Client: Which surface of the target does this antibody Fv cover? The target is sulfur carrier protein CysO from Planctomycetia.

Target sequence: MNLVIPTALRKHCDGRKQIELTASTVGDALEGIAKDYPELHAALIGPDGDVASHINLFVNDQNVRDLSGLQTVAGERDELLIVSALAGG

Starting design: VH: EVQLVESGGGLVQPGGSLRLSCAASGFPLSDSMFHWVRQAPGKGLEWVAYIITDFDYTSYADSVKGRFTISADTSKNTAYLQMNSLRAEDTAVYYCARTLSIYDEETGYVILAGFAYWGQGTLVTVSS VL: DIQMTQSPSSLSASVGDRVTITCRASQSIGHNLAWYQQKPGKAPKLLIYSYNRLQSGVPSRFSGSRSGTDFTLTISSLQPEDFATYYCQQVGSLRTTFGQGTKVEIK

Consultant: It covers a hydrophobic face of strands around Val4, Phe58 and Leu81, a polar rim including Asp61, Arg65 and Asp66, and the C-terminal tail. Target residues have no prefix, while H: and L: mark the binder's heavy and light chains, each numbered sequentially. All structures and outcomes here are computed predictions, with nothing measured in a lab.

Client: What does H:Leu100→Ile/L:Ser93→Leu do? The original leucine grazes Gly88 and Gly89, and the serine grazes Asp61.

Consultant: Predicted affinity falls sharply. L:Leu93 reaches Phe58, but the pose shifts, L:Leu94 leaves Phe58, and both it and H:Tyr50 lose hydrogen bonds to Asp61. The new leucine may displace its neighbour.

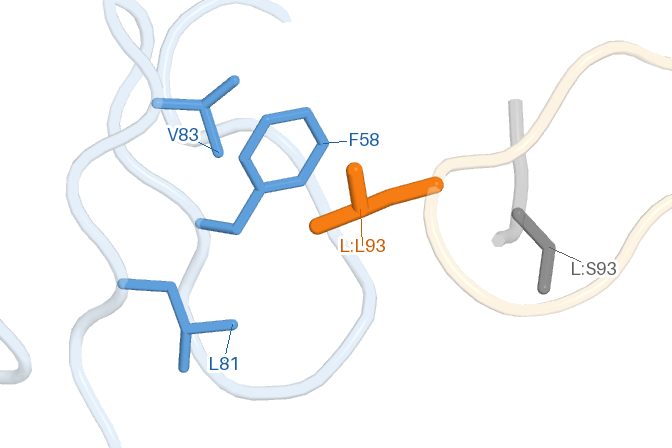
L:Ser93→Leu, with the old binder overlaid on the new pose, shows the old side chain in gray, the new in orange, and target Phe58, Leu81 and Val83 in blue. Throughout, dashed lines are the polar contacts of just the one model drawn; a bond that most other predictions lack is treated as absent in the text.

Client: And L:Asn32→Arg/L:Leu94→His? The asparagine hydrogen-bonds to Asp66; the leucine lies against Phe58 and Asp61, bonding to Asp61 backbone to backbone.

Consultant: This design is much less likely to bind, by the model. The arginine forms a salt bridge with Asp66, and the histidine meets Phe58 and Leu81. Losing the backbone bond and some hydrophobicity may outweigh those contacts.

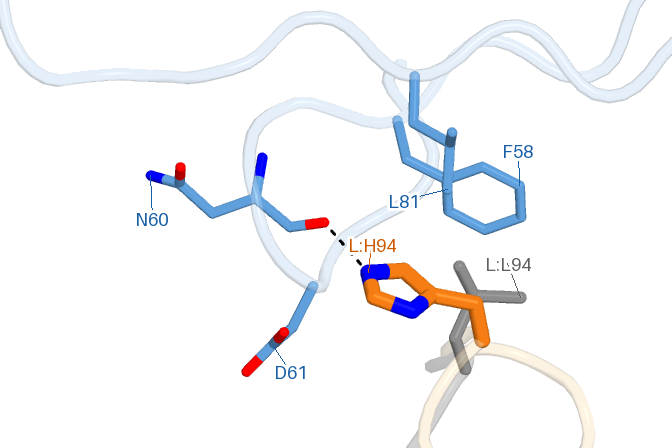
L:Leu94→His beside target Phe58, Asp61 and Leu81.

Client: What about H:Gly108→Pro/L:Leu94→His, changing that same leucine and a glycine that brushes Ser53?

Consultant: Predicted affinity drops steeply. The binder cannot be placed reliably, so contacts explain nothing. The recurring histidine is suspect, though proline could also distort its loop.

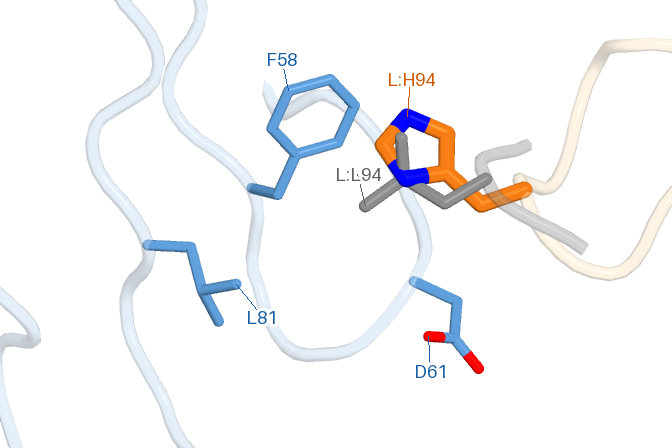
L:Leu94→His with target Phe58, Asp61 and Leu81.

Client: How does H:Ser101→Asn/L:Ser93→Gly fare? The first serine rests on Leu86, and the second skims Asp61.

Consultant: Predicted affinity holds level, so the start remains the running best. The asparagine hydrogen-bonds to the backbone of Leu86 and Gly88, perhaps merely replacing bonds to water.

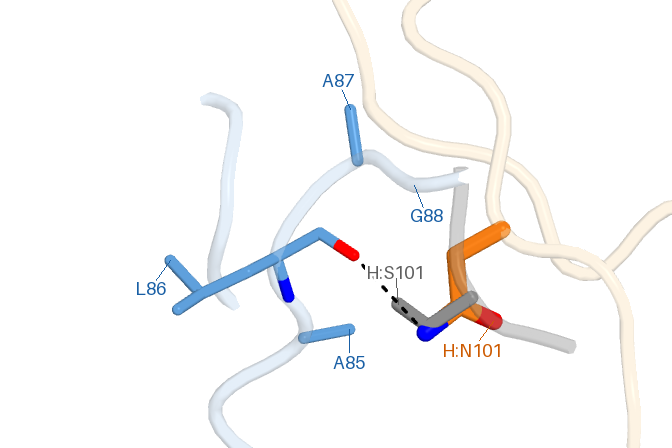
H:Ser101→Asn along target Ala85 through Gly88.

Client: And H:Leu112→Ile/L:Ser93→Thr? The leucine contacts Phe58, while the serine hardly reaches Asp61.

Consultant: The prediction is essentially unchanged. Isoleucine keeps the Phe58 contact, and Asp61 trades its bond with H:Tyr50 for bonds to the light-chain backbone. Both edits seem conservative enough to fit.

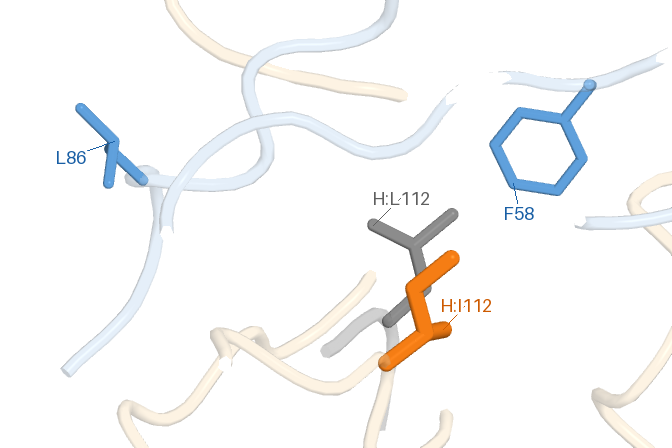
H:Leu112→Ile near target Phe58 and Leu86.

Client: What of H:Phe55→Met/H:Tyr57→Leu? The phenylalanine covers Val4, Pro6 and Leu81; the tyrosine touches Leu81 and hydrogen-bonds to Glu79.

Consultant: Binding is about as likely, by the model. Methionine covers Val4, Pro6 and Ile82, while leucine retains Leu81 without the Glu79 bond. Hydrophobic cover apparently suffices without aromatic rings.

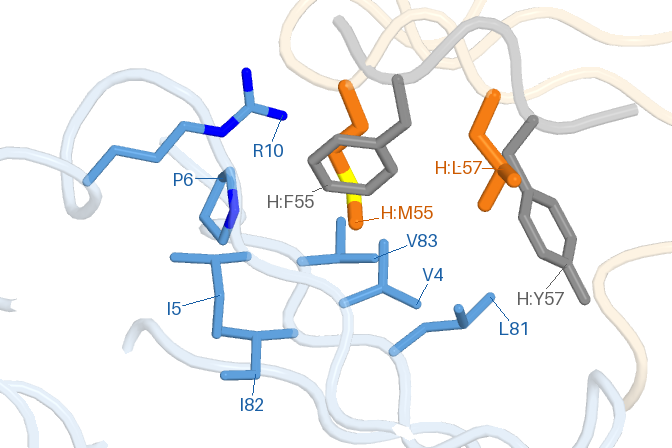
H:Phe55→Met/H:Tyr57→Leu among target Val4, Pro6, Leu81 and Ile82.

Client: How about H:Ile52→Arg/H:Val110→Ser? The isoleucine brushes Leu81 and Val83. The valine sits against His54 and Ala85, its backbone bonding to Ser53 and Asn56.

Consultant: Predicted affinity falls. In a shifted pose, the arginine takes over Pro6 and Leu81 from H:Phe55, and the serine loses Ala85. Either polar replacement could be a poor match for these hydrophobic spots.

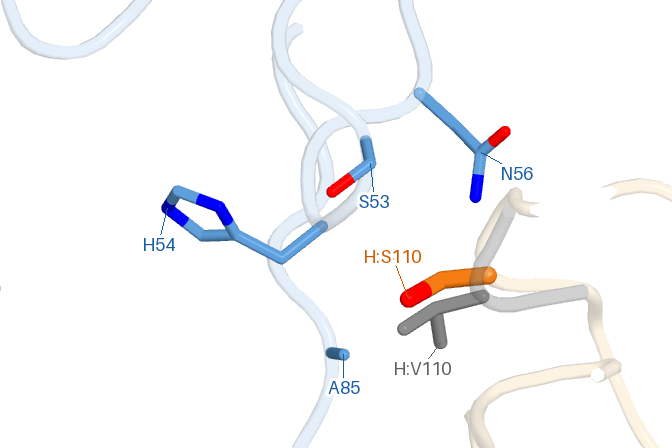
H:Val110→Ser beside target Ser53, His54, Asn56 and Ala85.

Client: And H:Arg98→Ser/H:Leu100→Ile? The arginine bonds to the Ala87 backbone, and the leucine skims the terminal glycines.

Consultant: There is little change in predicted affinity. The Ala87 bond goes, while isoleucine settles against Gly88. That bond looks dispensable, and tolerance of H:Ile100 points to L:Leu93 as the likelier cause of the first design's drop.

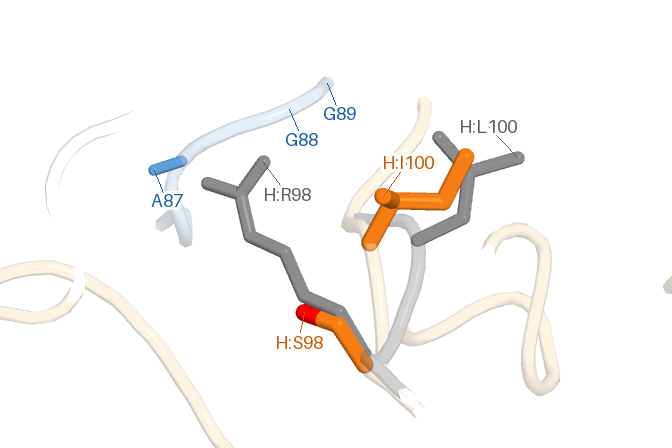
H:Arg98→Ser/H:Leu100→Ile near target Ala87, Gly88 and Gly89.

Client: What happens with H:Tyr57→Arg/H:Tyr109→Asp? The first tyrosine meets Glu79 and Leu81; the second lies along Ser53 and Arg65.

Consultant: Binding becomes far less likely, by the model. The arginine forms salt bridges with Asp61 and Glu79 but leaves Leu81, and the aspartate only grazes Ser53. Despite its complementary charge, aspartate may be too short to reach Arg65.

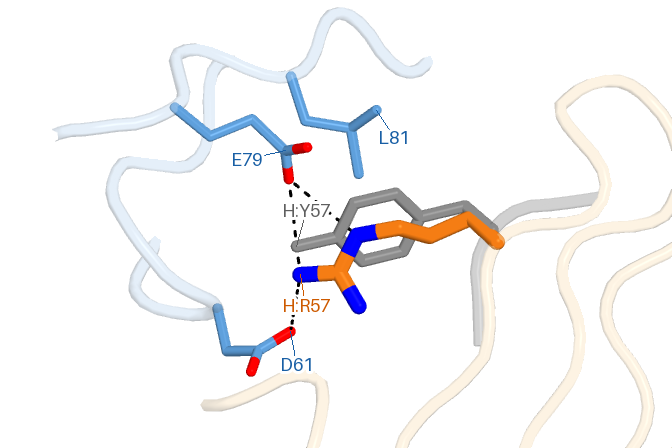
H:Tyr57→Arg with target Asp61, Glu79 and Leu81.

Client: And H:Asp31→Gln/H:Tyr109→Arg? The aspartate touches Ala87 and shares a backbone bond with it, while the tyrosine covers Ser53 and Arg65.

Consultant: Predicted affinity goes down. Glutamine loses the backbone bond. The arginine keeps the tyrosine's contacts and pairs with Asp50, but sits close to Arg65, where like charges probably repel.

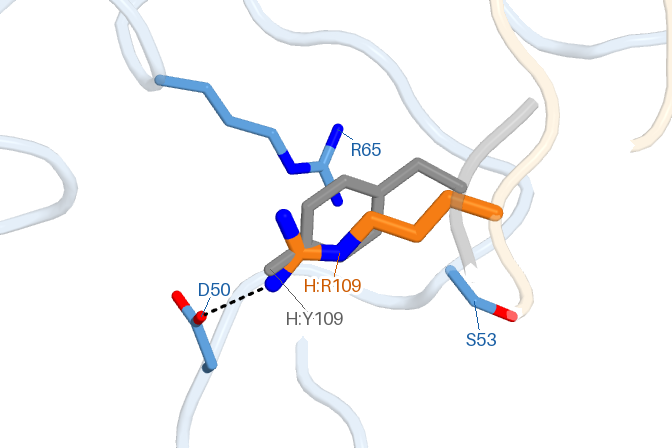
H:Tyr109→Arg among target Asp50, Ser53 and Arg65.

Client: What about H:Val110→Tyr/L:Gly92→Phe? The valine leans on His54 and Ala85; the glycine just skims Asp61, Asn63 and Asp66.

Consultant: Predicted affinity rises, making this the running best. Tyrosine preserves the valine's contacts and backbone bonds, and phenylalanine lies against Gln62 and Asp66. Filling space that glycine leaves empty plausibly helps, though neither edit is isolated.

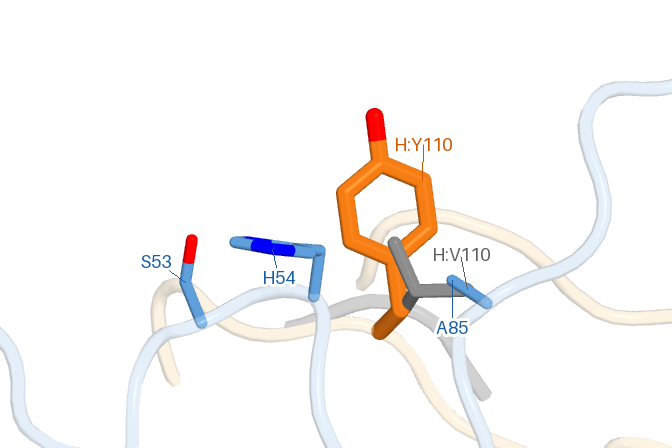
H:Val110→Tyr beside target Ser53, His54 and Ala85.

Client: On that design, how does H:Tyr57→Arg/L:Gly30→Lys fare? The tyrosine now touches just Leu81, and the glycine has no consistent contact.

Consultant: It is more likely to bind, by the model, and both edits carry forward. The arginine forms a salt bridge with Glu79 while keeping Leu81; the lysine rests on Asp66 and bonds to its backbone. Positive side chains seem to suit these acidic edges. That casts suspicion on H:Asp109 in the earlier H:Arg57 design, although the background differs.

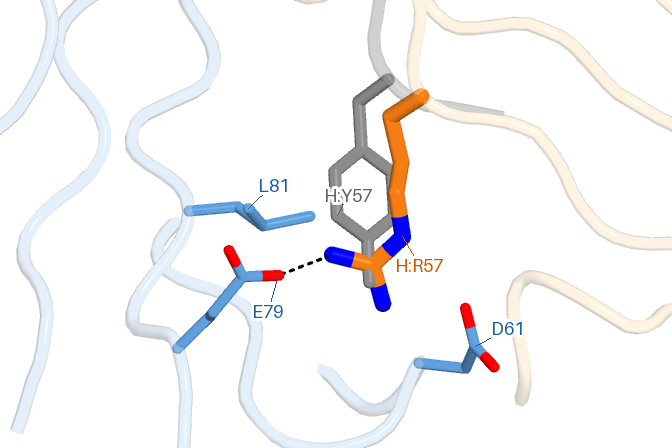
H:Tyr57→Arg near target Asp61, Glu79 and Leu81.

Client: And H:Phe55→Leu/H:Ser101→Tyr? Here the phenylalanine covers Val4, Ile5, Pro6 and Ile82, while the serine touches Ala85 and bonds to its backbone.

Consultant: Predicted affinity climbs, and this becomes the running best. Leucine fits against Val4, Pro6 and Leu81, tyrosine covers Val83 and Ala85, and H:Arg57 gains Val4, though H:Leu112 leaves Phe58. Together the edits may fit the hydrophobic face more closely.

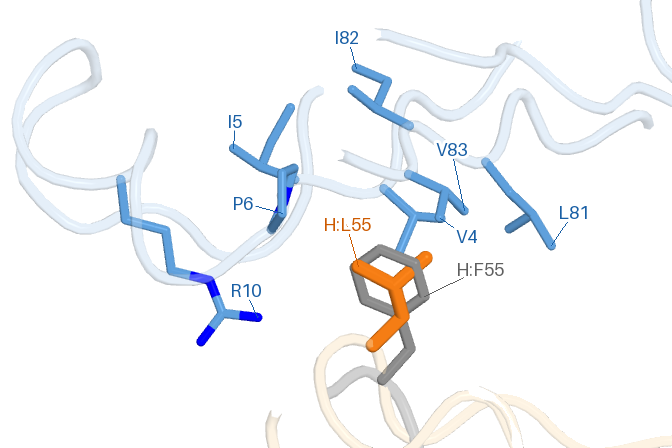
H:Phe55→Leu among target Val4, Pro6, Leu81 and Ile82.

Client: What does H:Asp31→Ser/H:Tyr109→Glu do? The aspartate now only brushes the tail, and the tyrosine still lies along Ser53 and Arg65.

Consultant: Predicted affinity stays about the same, so neither edit is kept. Serine touches Gly88, and glutamate lies against Arg65 in a salt bridge. Being longer than aspartate probably lets it make up for the lost ring.

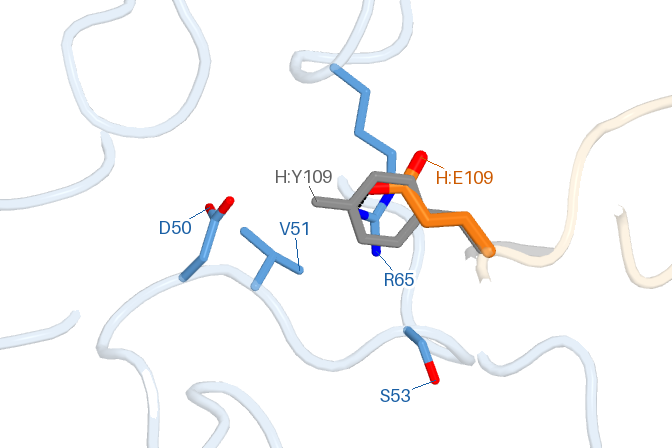
H:Tyr109→Glu with target Asp50, Ser53 and Arg65.

Client: How about H:Asp31→Asn/L:Phe92→Leu? The aspartate skims the tail; the phenylalanine rests on Gln62 and Asp66.

Consultant: The model finds binding about equally likely. Asparagine meets Ala87, and leucine retains the phenylalanine's partners, suggesting that hydrophobic reach matters more than aromaticity there.

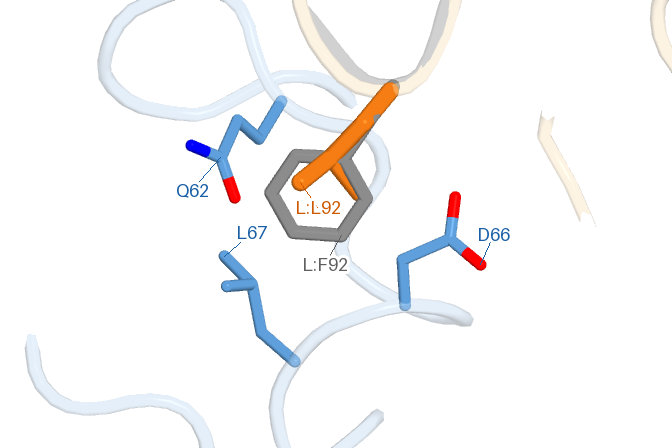
L:Phe92→Leu beside target Gln62, Asp66 and Leu67.

Client: And H:Tyr50→Arg/H:Tyr109→Met? The first tyrosine touches and hydrogen-bonds to Asp61; the second covers Ser53 and Arg65.

Consultant: Predicted affinity hardly moves. Arginine makes a salt bridge with Asp61, and methionine keeps Ser53 and Arg65. Each apparently does its predecessor's job.

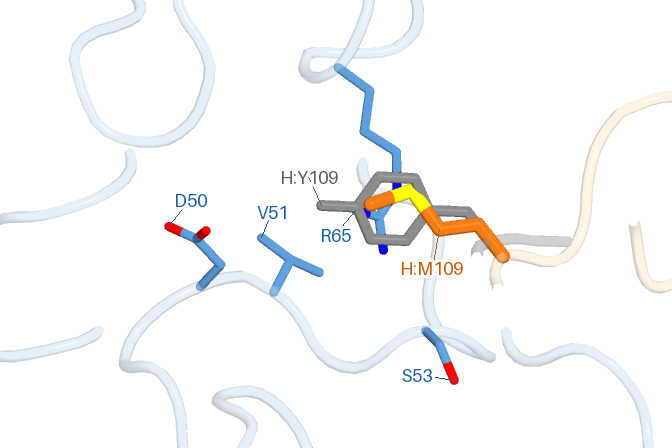
H:Tyr109→Met near target Asp50, Ser53 and Arg65.

Client: What of H:Tyr110→Asp/L:Phe92→Asp? The tyrosine spans His54, Ala85 and Leu86, with backbone bonds to Ser53 and Asn56. The phenylalanine covers Gln62 and Asp66.

Consultant: This design is less likely to bind, by the model. H:Asp110 loses His54, Leu86 and the Asn56 bond. L:Asp92 hydrogen-bonds to Gln62 but sits near Asp66. Lost cover and charge repulsion may both contribute.

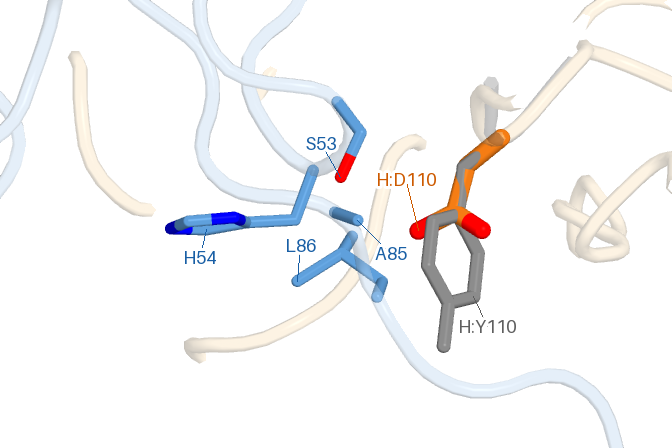
H:Tyr110→Asp among target Ser53, His54, Ala85 and Leu86.

Client: And H:Leu55→Asn/L:Phe92→Val? The leucine contacts Val4, Pro6 and Leu81, and the phenylalanine Gln62 and Asp66.

Consultant: Predicted affinity declines. Asparagine keeps only Val4, valine keeps only Asp66, and H:Arg57 sits less snugly. Asparagine is probably too polar and valine too short, but their effects cannot be separated.

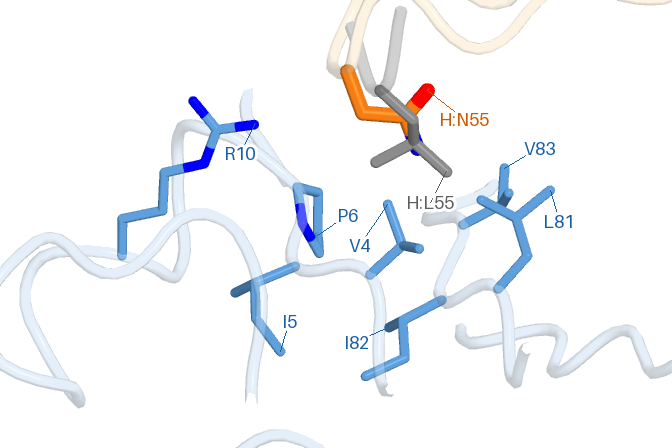
H:Leu55→Asn beside target Val4, Pro6 and Leu81.

Client: Which design is best overall?

Consultant: The one carrying H:Phe55→Leu/H:Tyr57→Arg/H:Ser101→Tyr/H:Val110→Tyr/L:Gly30→Lys/L:Gly92→Phe. Its predicted affinity is far above the start's, and its interface is modelled with confidence.

Final design: VH: EVQLVESGGGLVQPGGSLRLSCAASGFPLSDSMFHWVRQAPGKGLEWVAYIITDLDRTSYADSVKGRFTISADTSKNTAYLQMNSLRAEDTAVYYCARTLYIYDEETGYYILAGFAYWGQGTLVTVSS VL: DIQMTQSPSSLSASVGDRVTITCRASQSIKHNLAWYQQKPGKAPKLLIYSYNRLQSGVPSRFSGSRSGTDFTLTISSLQPEDFATYYCQQVFSLRTTFGQGTKVEIK

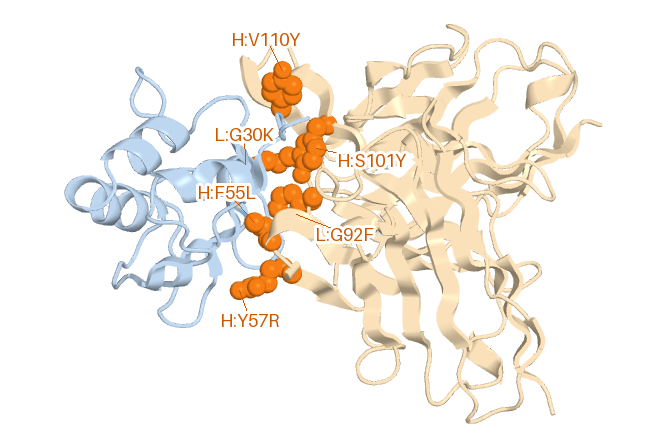
The whole final complex shows the target in pale blue, the binder in pale orange, and side chains that differ from the start as orange spheres.

Client: So what does this target want from a binder?

Consultant: The predictions favor hydrophobic cover across the strands: H:Leu55 on Val4, Pro6 and Leu81, H:Tyr101 on Val83 and Ala85, and L:Leu94 on Phe58 with its backbone bond to Asp61 intact. Beside that face, they favor H:Tyr110 over His54 and the tail, and phenylalanine or leucine at L:92.

The acidic edges suit hydrogen-bond donors and positive charges, with H:Arg57 at Glu79, tyrosine or arginine at H:50 facing Asp61, and L:Lys30 and L:Asn32 at Asp66. H:109 appears to need enough length to reach Arg65 without a positive charge, as tyrosine, methionine and glutamate provide. Extra hydrogen bonds to the tail bring no evident gain.

Because the edits come in pairs, these individual preferences are inferences. On that basis, the predictions argue against small polar residues at H:55 and H:110, arginine at H:52, leucine at L:93, histidine at L:94, and like charges beside Arg65 or Asp66.